# Nanobody mutations against the molybdopterin synthase sulfur carrier subunit

The target is the molybdopterin synthase sulfur carrier subunit from Alphaproteobacteria.

Target sequence: MKVNFLYFSWIREILGKREETIDIPSSIKTVMQLLDWQRNRGNDYAIVFEKRRSEVRIAIDLQHVKNDTHLKNPKEIAFFPPVTGG

Starting nanobody, numbered sequentially: QVQLAESGGGLVQAGGSLRLSCAASGRSSSDPSMGWFRQAPGKERDFVAGISSIGDRPYYADSVKGRFTITRDNYKNTLYLQMDSLKPEDTAVYYCKGDNYYARTAADYDVWGQGTLVTVSS

Predicted structure:
């Protein structure tokens, strides 16, 4: 299925892109599986989605998701840093 | 910090139209993602429509695609939802949401409006 990925902050800087439209394999059912798939897409993706995974937050269709949230029919997935206190 | 105020809800007969507005005020560091959610009585809050923060690309839940149109007026800082061909199952409290994924302050974190009620009678 085609999903639009958005990348923010240091994630965008490391990946060198602000967005991409990606065909996600139907075998990917959860956020954790998505992160594992992302890390295997290249060296820069491994830096973001493996080495610095704990610094990546995820929103699916404008909803912040947690751990093993199941993907339904996502249209847009945003990857962004954690909120720091003000 | 961003504050959101919805308006435009009301009672309408099936097949009718309404336009919701969401006025954004306060500080945002850049083009936030914006969208609409709805919550029917006894149900969870469901995604309705969004505008991507990059490219201003609209996207829709399958249940409303073709009937609803989301637009954003960046000069007025206002988000709109044009709802056409309304059905009784569209009855819900509609919420505007904004999220600024660029800023790392609590002020730009995950912001919701107060909601506006839409009732579609058969």
């Amino acid at each position: 299925m085609k999903v639009n990925f958005l990348y923010f902050s240091w994630i965008r800087e490391i990946l060198g892109k602000r967005e991409e439209t990606i065909d996600i394999p139907s075998s990917i059912k959860t956020v954790m599986q998505l992160l594992d798939w992302q890390r295997n897409r290249g060296n820069d993706y491994a830096i973001v989605f493996e080495k610095r995974r704990s610094e990546v937050r995820i929103a699916i269709d404008l909803q912040h998701v947690k751990n093993d949230t199941h993907l339904k029919n996502p249209k847009e997935i945003a990857f962004f840093p954690p909120v720091t206190g003000g | 910090q961003v504050q959101l105020a919805e308006s435009g809800g009301g009672l309408v007969q099936a097949g009718g139209s309404l336009r919701l507005s969401c006025a954004a005020s306060g500080r945002s560091s850049s083009d936030p993602s914006m969208g609409w959610f709805r919550q029917a009585p006894g149900k969870e809050r469901d995604f309705v429509a969004g505008i991507s923060s990059i490219g201003d690309r609209p996207y829709y839940a399958d249940s409303v695609k073709g009937r609803f149109t989301i637009t954003r007026d960046n000069y007025k800082n206002t988000l709109y939802l044009q709802m056409d061909s309304l059905k009784p199952e569209d009855t819900a409290v509609y919420y505007c949401k904004g999220d600024n994924y660029y800023a790392r302050t609590a002020a730009d974190y995950d912001v919701w409006g107060q909601g506006t009620l839409v009732t579609v009678s058969s």

All structures and binding effects here are computed predictions, so experiments might show something different.

## Tyrosine 102 to glycine

Is this mutant predicted to be a poorer binder than the starting design, our first baseline? Yes, far poorer.

Tyr102, in the binder's CDR3, rests against the target's Phe8. Glycine removes the ring and frees the backbone, and no reliable binding mode emerges. Either effect may matter in this version of the loop.

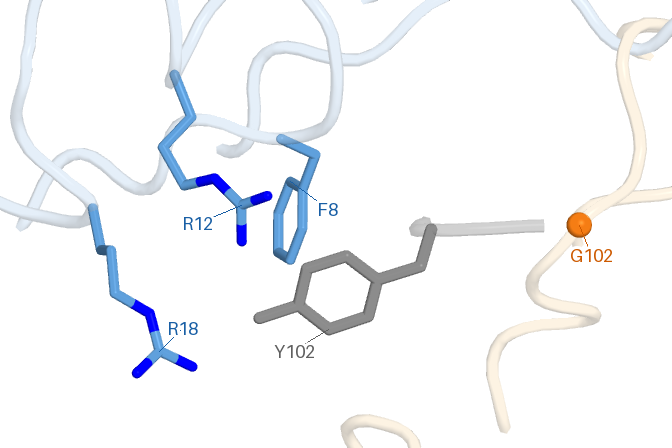
Tyrosine 102 to glycine, overlaid near target Phe8, Arg12 and Arg18, with the old residue gray, the new orange and the target's blue. These views use one predicted model apiece and draw its polar contacts as dashes; a bond that most other predictions lack is treated as absent in the text.

## Glycine 50 to isoleucine, arginine 57 to threonine, aspartate 99 to serine

Should this mutant be considered a downgrade? Yes, a large predicted downgrade, with no dependable placement.

In the baseline, CDR2's Gly50 grazes target Leu62, Arg57 forms a salt bridge with target Glu19, and CDR3's Asp99 hydrogen-bonds to target His64. Crowding by isoleucine or loss of the polar pairings could be responsible.

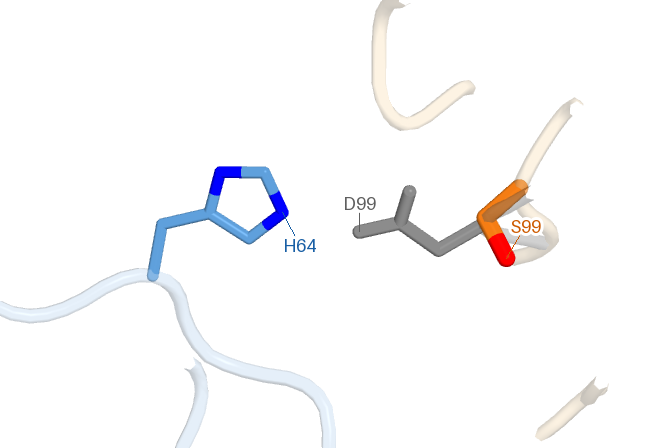
Aspartate 99 to serine, overlaid beside target His64.

## Tyrosine 101 to serine, alanine 106 to aspartate, tyrosine 109 to phenylalanine

Would binding suffer with these CDR3 mutations? Yes, predicted binding suffers severely.

Binder Tyr101 covers the target's Phe8, Ala59, Ala78 and Phe80, a hydrophobic patch that serine is probably too small to fill. Aspartate also brings charge near target Val83, while phenylalanine removes a hydroxyl from the ring beside target His64. Their effects cannot be separated.

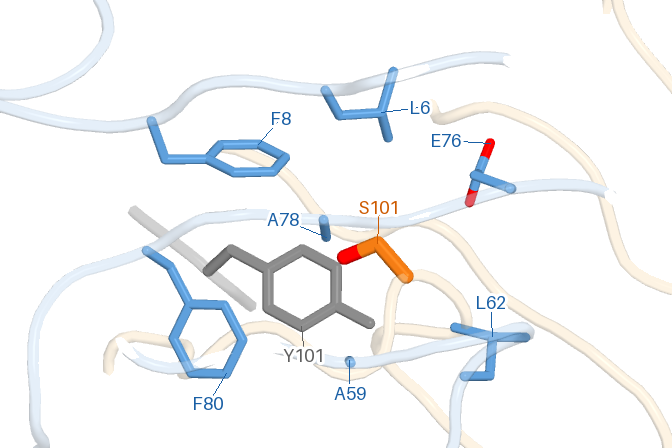
Tyrosine 101 to serine, overlaid among target Phe8, Ala59, Ala78 and Phe80.

## Serine 52 to tyrosine, tyrosine 102 to methionine, arginine 104 to valine

Would these mutations compromise the binder's hold? Yes, the modelled hold weakens greatly.

CDR2's Ser52 hydrogen-bonds to target Glu76, where tyrosine may not fit. The mutant also gives up a ring against target Phe8 and an arginine brushing target Val83 and Thr84, so the cause is uncertain.

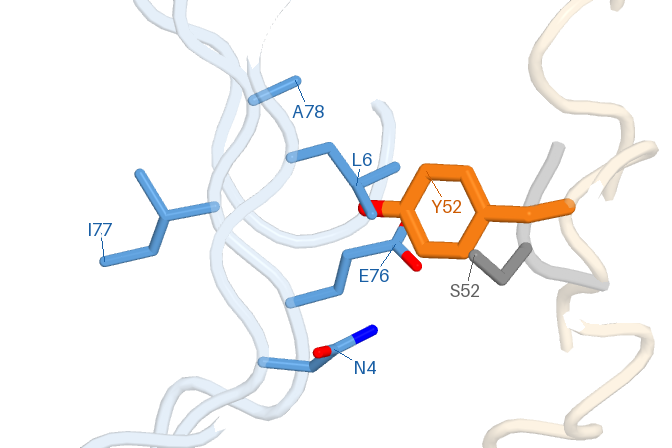
Serine 52 to tyrosine, overlaid near target Asn4, Leu6 and Glu76.

## Proline 32 to tyrosine

Would this mutant lose grip on the target? No, its predicted grip tightens, and it becomes the baseline.

Neither residue at this CDR1 position makes a lasting target contact, so contacts do not explain the gain. Releasing proline's backbone constraint may help indirectly.

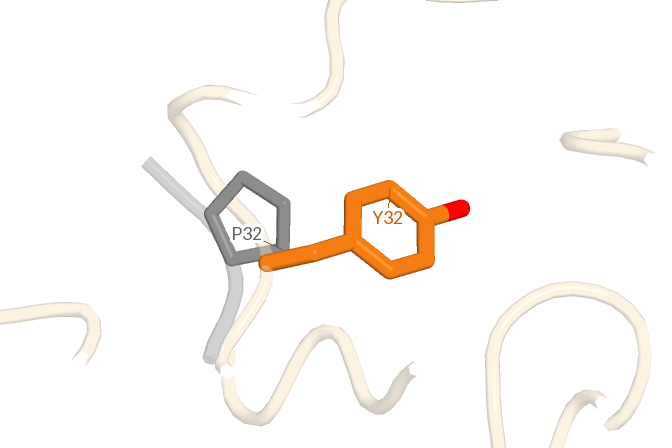
Proline 32 to tyrosine, with no target residue close enough to draw.

## Tyrosine 59 to tryptophan

Is this mutation a gain, a loss or neutral for binding? It is a predicted loss.

CDR2's Tyr59 lies against target Asp61, Lys75 and Glu76, hydrogen-bonding to Glu76. Tryptophan keeps those neighbours and reaches target Leu62, but bonds to Asp61 instead, while binder Asp99 stops packing against target His64. The extra surface apparently does not repay these changes.

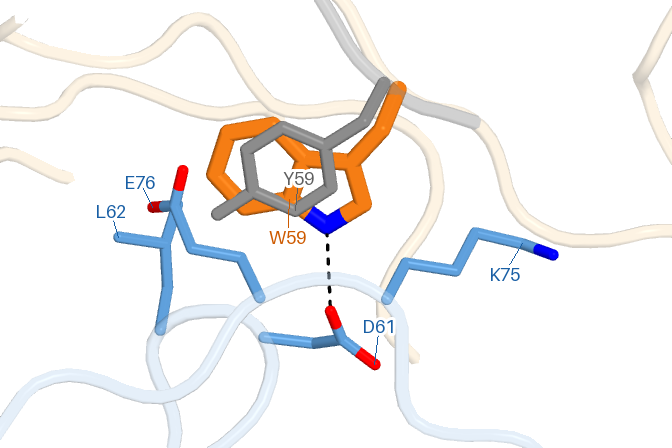
Tyrosine 59 to tryptophan among target Asp61, Leu62, Lys75 and Glu76.

## Arginine 57 to tyrosine, tyrosine 102 to tryptophan, threonine 105 to phenylalanine

Is this mutant a poorer binder than the baseline? Yes, it is predicted to be poorer.

Binder Trp102 extends beyond target Phe8 to Ser9 and Arg12, but Tyr57 forfeits the salt bridge to target Glu19, and Phe105 only skims target Val83 and Thr84. Rings without steady partners may add little, though no mutation is isolated here.

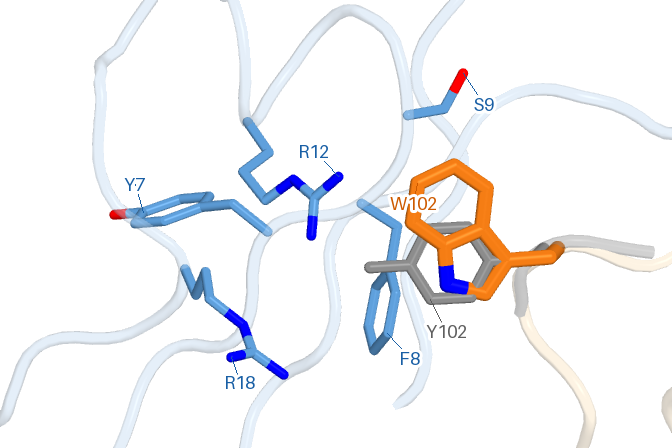
Tyrosine 102 to tryptophan beside target Phe8, Ser9 and Arg12.

## Arginine 104 to leucine

Does this mutant count as a downgrade? Yes, a steep predicted downgrade, with no convincing bound arrangement.

In the baseline, CDR3's Arg104 hydrogen-bonds to target Thr84 through its backbone. Leucine has the same backbone groups, so these bonds alone do not explain the loss. Arginine's side chain may help position the loop.

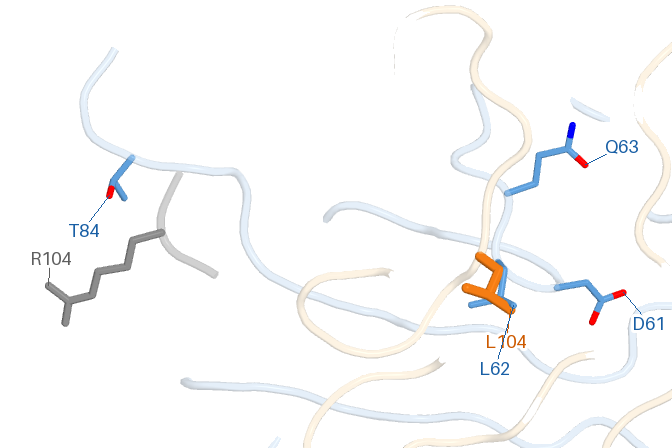
Arginine 104 to leucine, overlaid near target Asp61, Gln63 and Thr84.

## Serine 33 to threonine, serine 53 to aspartate, tyrosine 59 to arginine

If these mutations were made, would binding suffer? Yes, computed binding falls sharply.

Both binder serines touch the target lightly. Aspartate places charge near its hydrophobic Leu6 and Phe8, while arginine replaces a well-seated ring with a positive charge beside its Lys75. Either could hurt, as could threonine's added bulk.

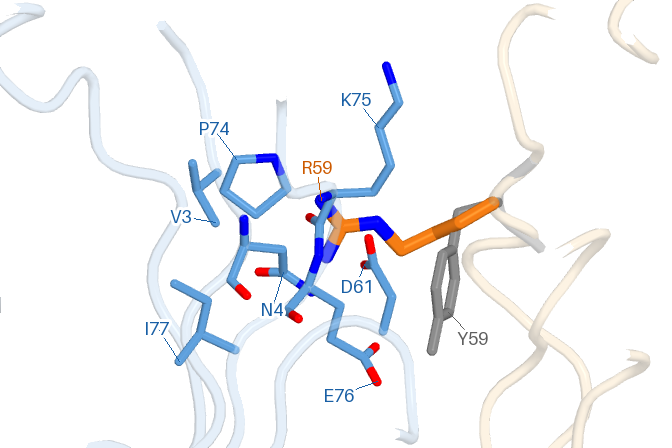
Tyrosine 59 to arginine, overlaid near target Asp61, Lys75 and Glu76.

## Arginine 57 to threonine, lysine 97 to leucine, tyrosine 102 to methionine

Is this combination likely to compromise the hold? Yes, the predicted hold is far weaker.

CDR3's Lys97 donates a hydrogen bond to the backbone of target Leu62, which a leucine side chain cannot do. The charge facing target Glu19 and the ring against target Phe8 also go, so blame may be shared.

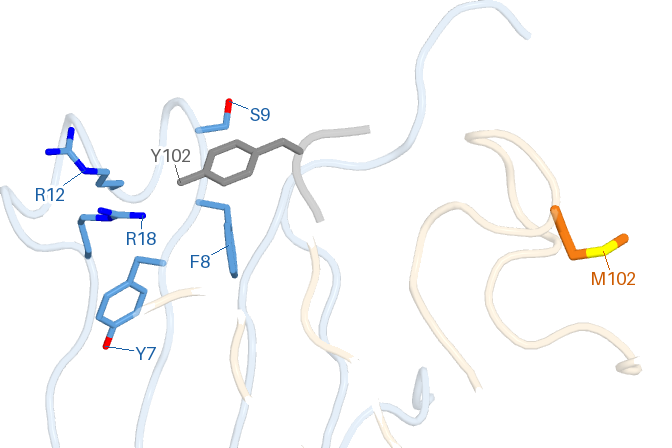
Tyrosine 102 to methionine, overlaid near target Phe8, Ser9 and Arg12.

## Glycine 35 to asparagine

Would the binder lose grip with this mutation? Yes, its modelled grip loosens drastically, leaving no trustworthy placement.

CDR1's Gly35 just reaches target Leu62. Having no side chain may leave room for that leucine, whereas asparagine would crowd it with a polar amide.

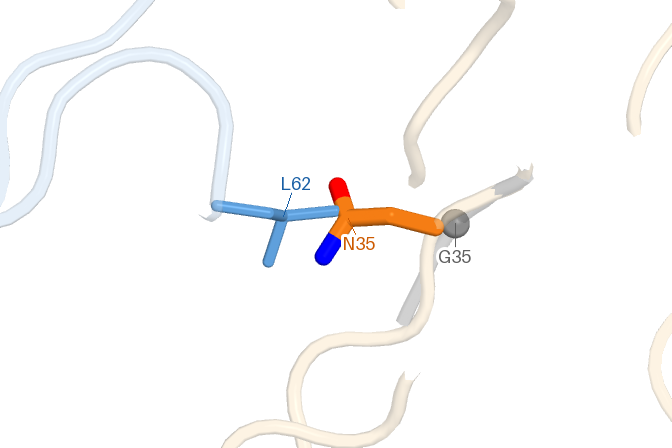
Glycine 35 to asparagine, overlaid beside target Leu62.

## Serine 52 to isoleucine

Does this mutant rate as a gain, a loss or neutral? It is a large predicted loss.

Isoleucine lacks the hydroxyl with which binder Ser52 can bond to target Glu76, and it adds branched bulk. Like the earlier mutant carrying tyrosine here, it suggests that this position suits a small polar residue.

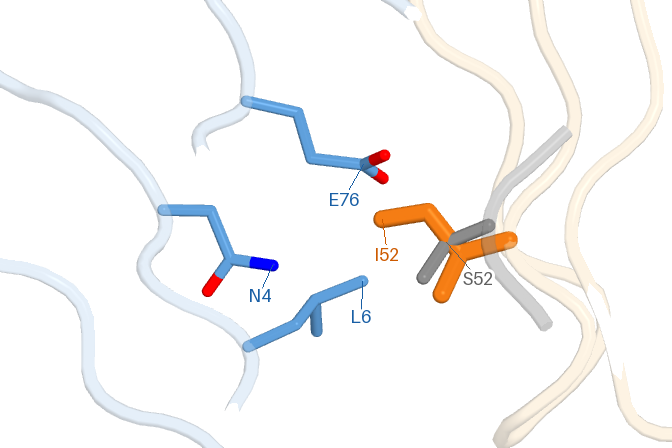
Serine 52 to isoleucine near target Asn4, Leu6 and Glu76.

## Serine 33 to asparagine, aspartate 99 to glutamate, tyrosine 102 to arginine

Does this mutant bind more poorly than the baseline? Yes, it is expected to bind much more poorly.

Asparagine enlarges a residue grazing target Leu62 and Glu76, glutamate lengthens the acid paired with target His64, and arginine replaces the ring on target Phe8. Any of them could disturb the fit.

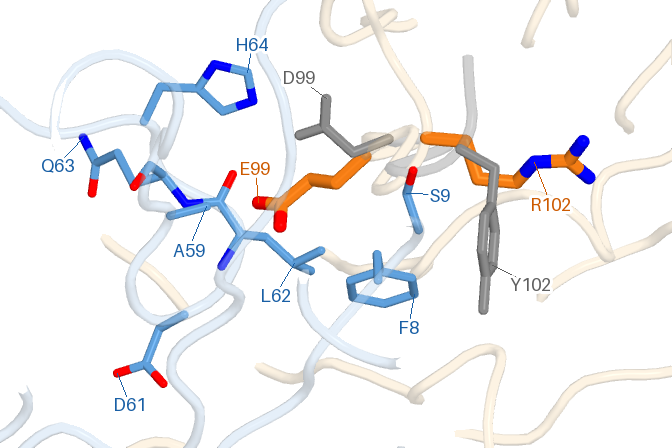
Tyrosine 102 to arginine and aspartate 99 to glutamate, overlaid near target Phe8, Leu62 and His64.

## Tyrosine 109 to serine

Should we regard this mutant as a downgrade? Yes, the predicted downgrade is large.

CDR3's Tyr109 spans target His64, Phe80 and Val83 in the baseline. Serine is probably too short and polar to cover that surface, and no clear binding mode remains.

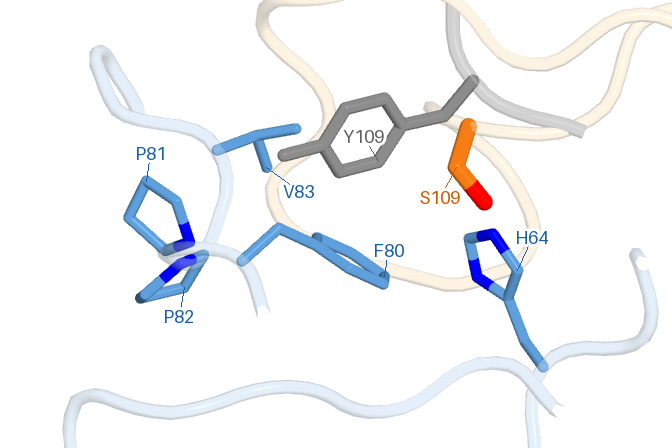
Tyrosine 109 to serine, overlaid near target His64, Phe80 and Val83.

## Aspartate 99 to valine

Would binding suffer from this mutation? No, predicted binding improves greatly, and Val99 joins Tyr32 in the baseline.

Binder Asp99 touches and hydrogen-bonds to target His64, whereas valine settles against target Leu62. Binder Lys97 stops packing against that leucine, and Tyr109 leaves target His64 and Val83. A compact hydrophobic partner for Leu62, with no charge to bury, seems to outweigh those losses.

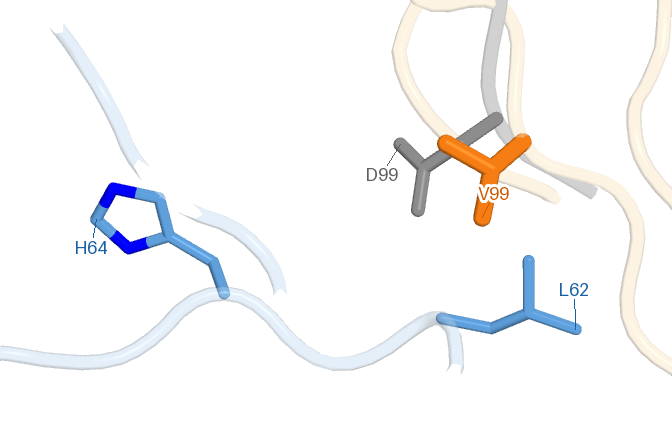
Aspartate 99 to valine beside target Leu62 and His64.

## Tyrosine 101 to glycine

Would this mutation compromise the hold? Yes, the computed hold is far weaker.

Binder Tyr101 covers target Phe8, Ala59, Ala78 and Phe80, while glycine merely brushes target Phe80 and Pro81. The bond between the backbones of binder Arg104 and target Thr84 also disappears. This single mutation points to the ring as an anchor.

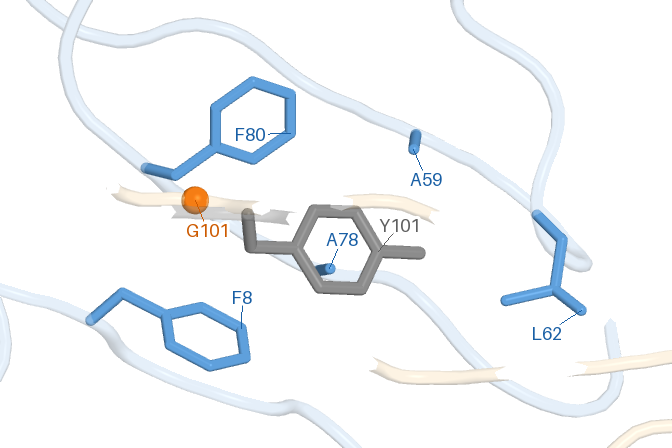
Tyrosine 101 to glycine among target Phe8, Ala59, Ala78 and Phe80.

## Tyrosine 102 to glycine, threonine 105 to isoleucine, tyrosine 109 to leucine

Would this mutant lose grip? No, its predicted grip tightens, and all three mutations are kept.

Binder Gly102 gives up contact with target Phe8 and a hydrogen bond to target Arg12. Ile105, like threonine, only skims target Val83 and Thr84, and position 109 shifts from target Phe80 to His64. Elsewhere, binder Ala106 gains a backbone bond with target Thr84, and binder Asp110 now touches and hydrogen-bonds to His64.

Glycine at 102 is harmful alone in the starting design, so its effect probably depends on its companions. The loop may settle differently here, but no single mutation can be credited.

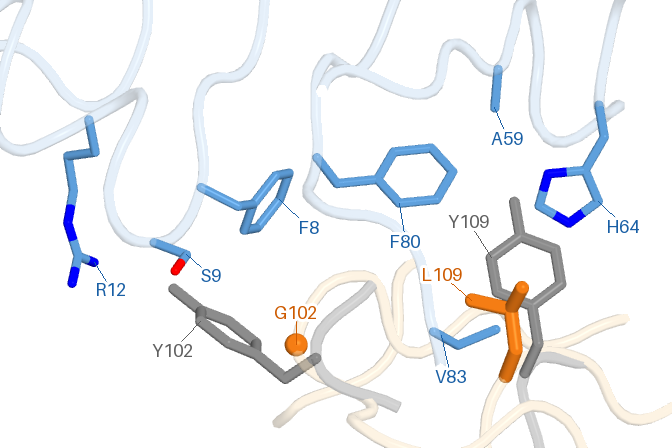
Tyrosine 109 to leucine and tyrosine 102 to glycine near target Phe8, Arg12, His64 and Phe80.

## What this target wants from a binder

The best design overall carries Tyr32, Val99, Gly102, Ile105 and Leu109. It is predicted to bind far better than the start, through a confidently modelled interface.

Final sequence: QVQLAESGGGLVQAGGSLRLSCAASGRSSSDYSMGWFRQAPGKERDFVAGISSIGDRPYYADSVKGRFTITRDNYKNTLYLQMDSLKPEDTAVYYCKGVNYGARIAADLDVWGQGTLVTVSS

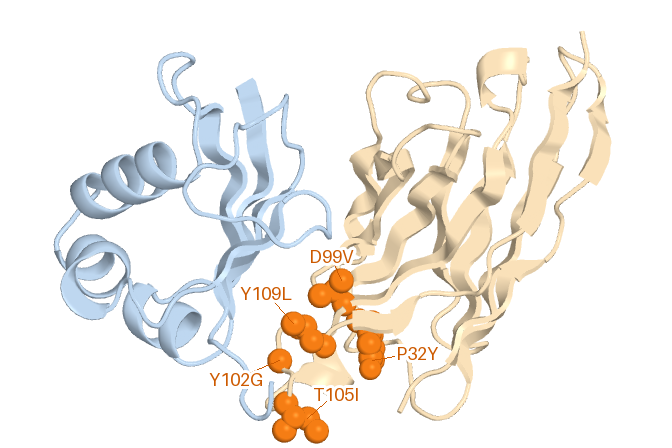
The final complex, with the target pale blue, the binder pale orange and side chains differing from the start as orange spheres.

The predictions favor an aromatic ring at binder position 101 over the target's Phe8, Ala59, Ala78 and Phe80, and a compact hydrophobic residue at 99 against its Leu62. They favor hydroxyls from Ser52 and Tyr59 for target Glu76, along with glycine at 35, arginine at 104 and tyrosine over proline at 32. Position 109 appears to need a sizeable side chain with nonpolar surface.

Other modelled contacts are not tested individually. Framework Phe37 and Phe47 lie along target residues 61 to 63, binder Asp62 pairs with target Lys75, and binder Lys97 bonds to target Leu62. CDR3 also holds target Thr84 through its backbone and His64 through Asp110.

The predictions disfavor added bulk at binder positions 35, 52 and 59, leucine at 104, and very small residues at 101 or 109. Removing the ring at 102 is favored only as part of the final combination.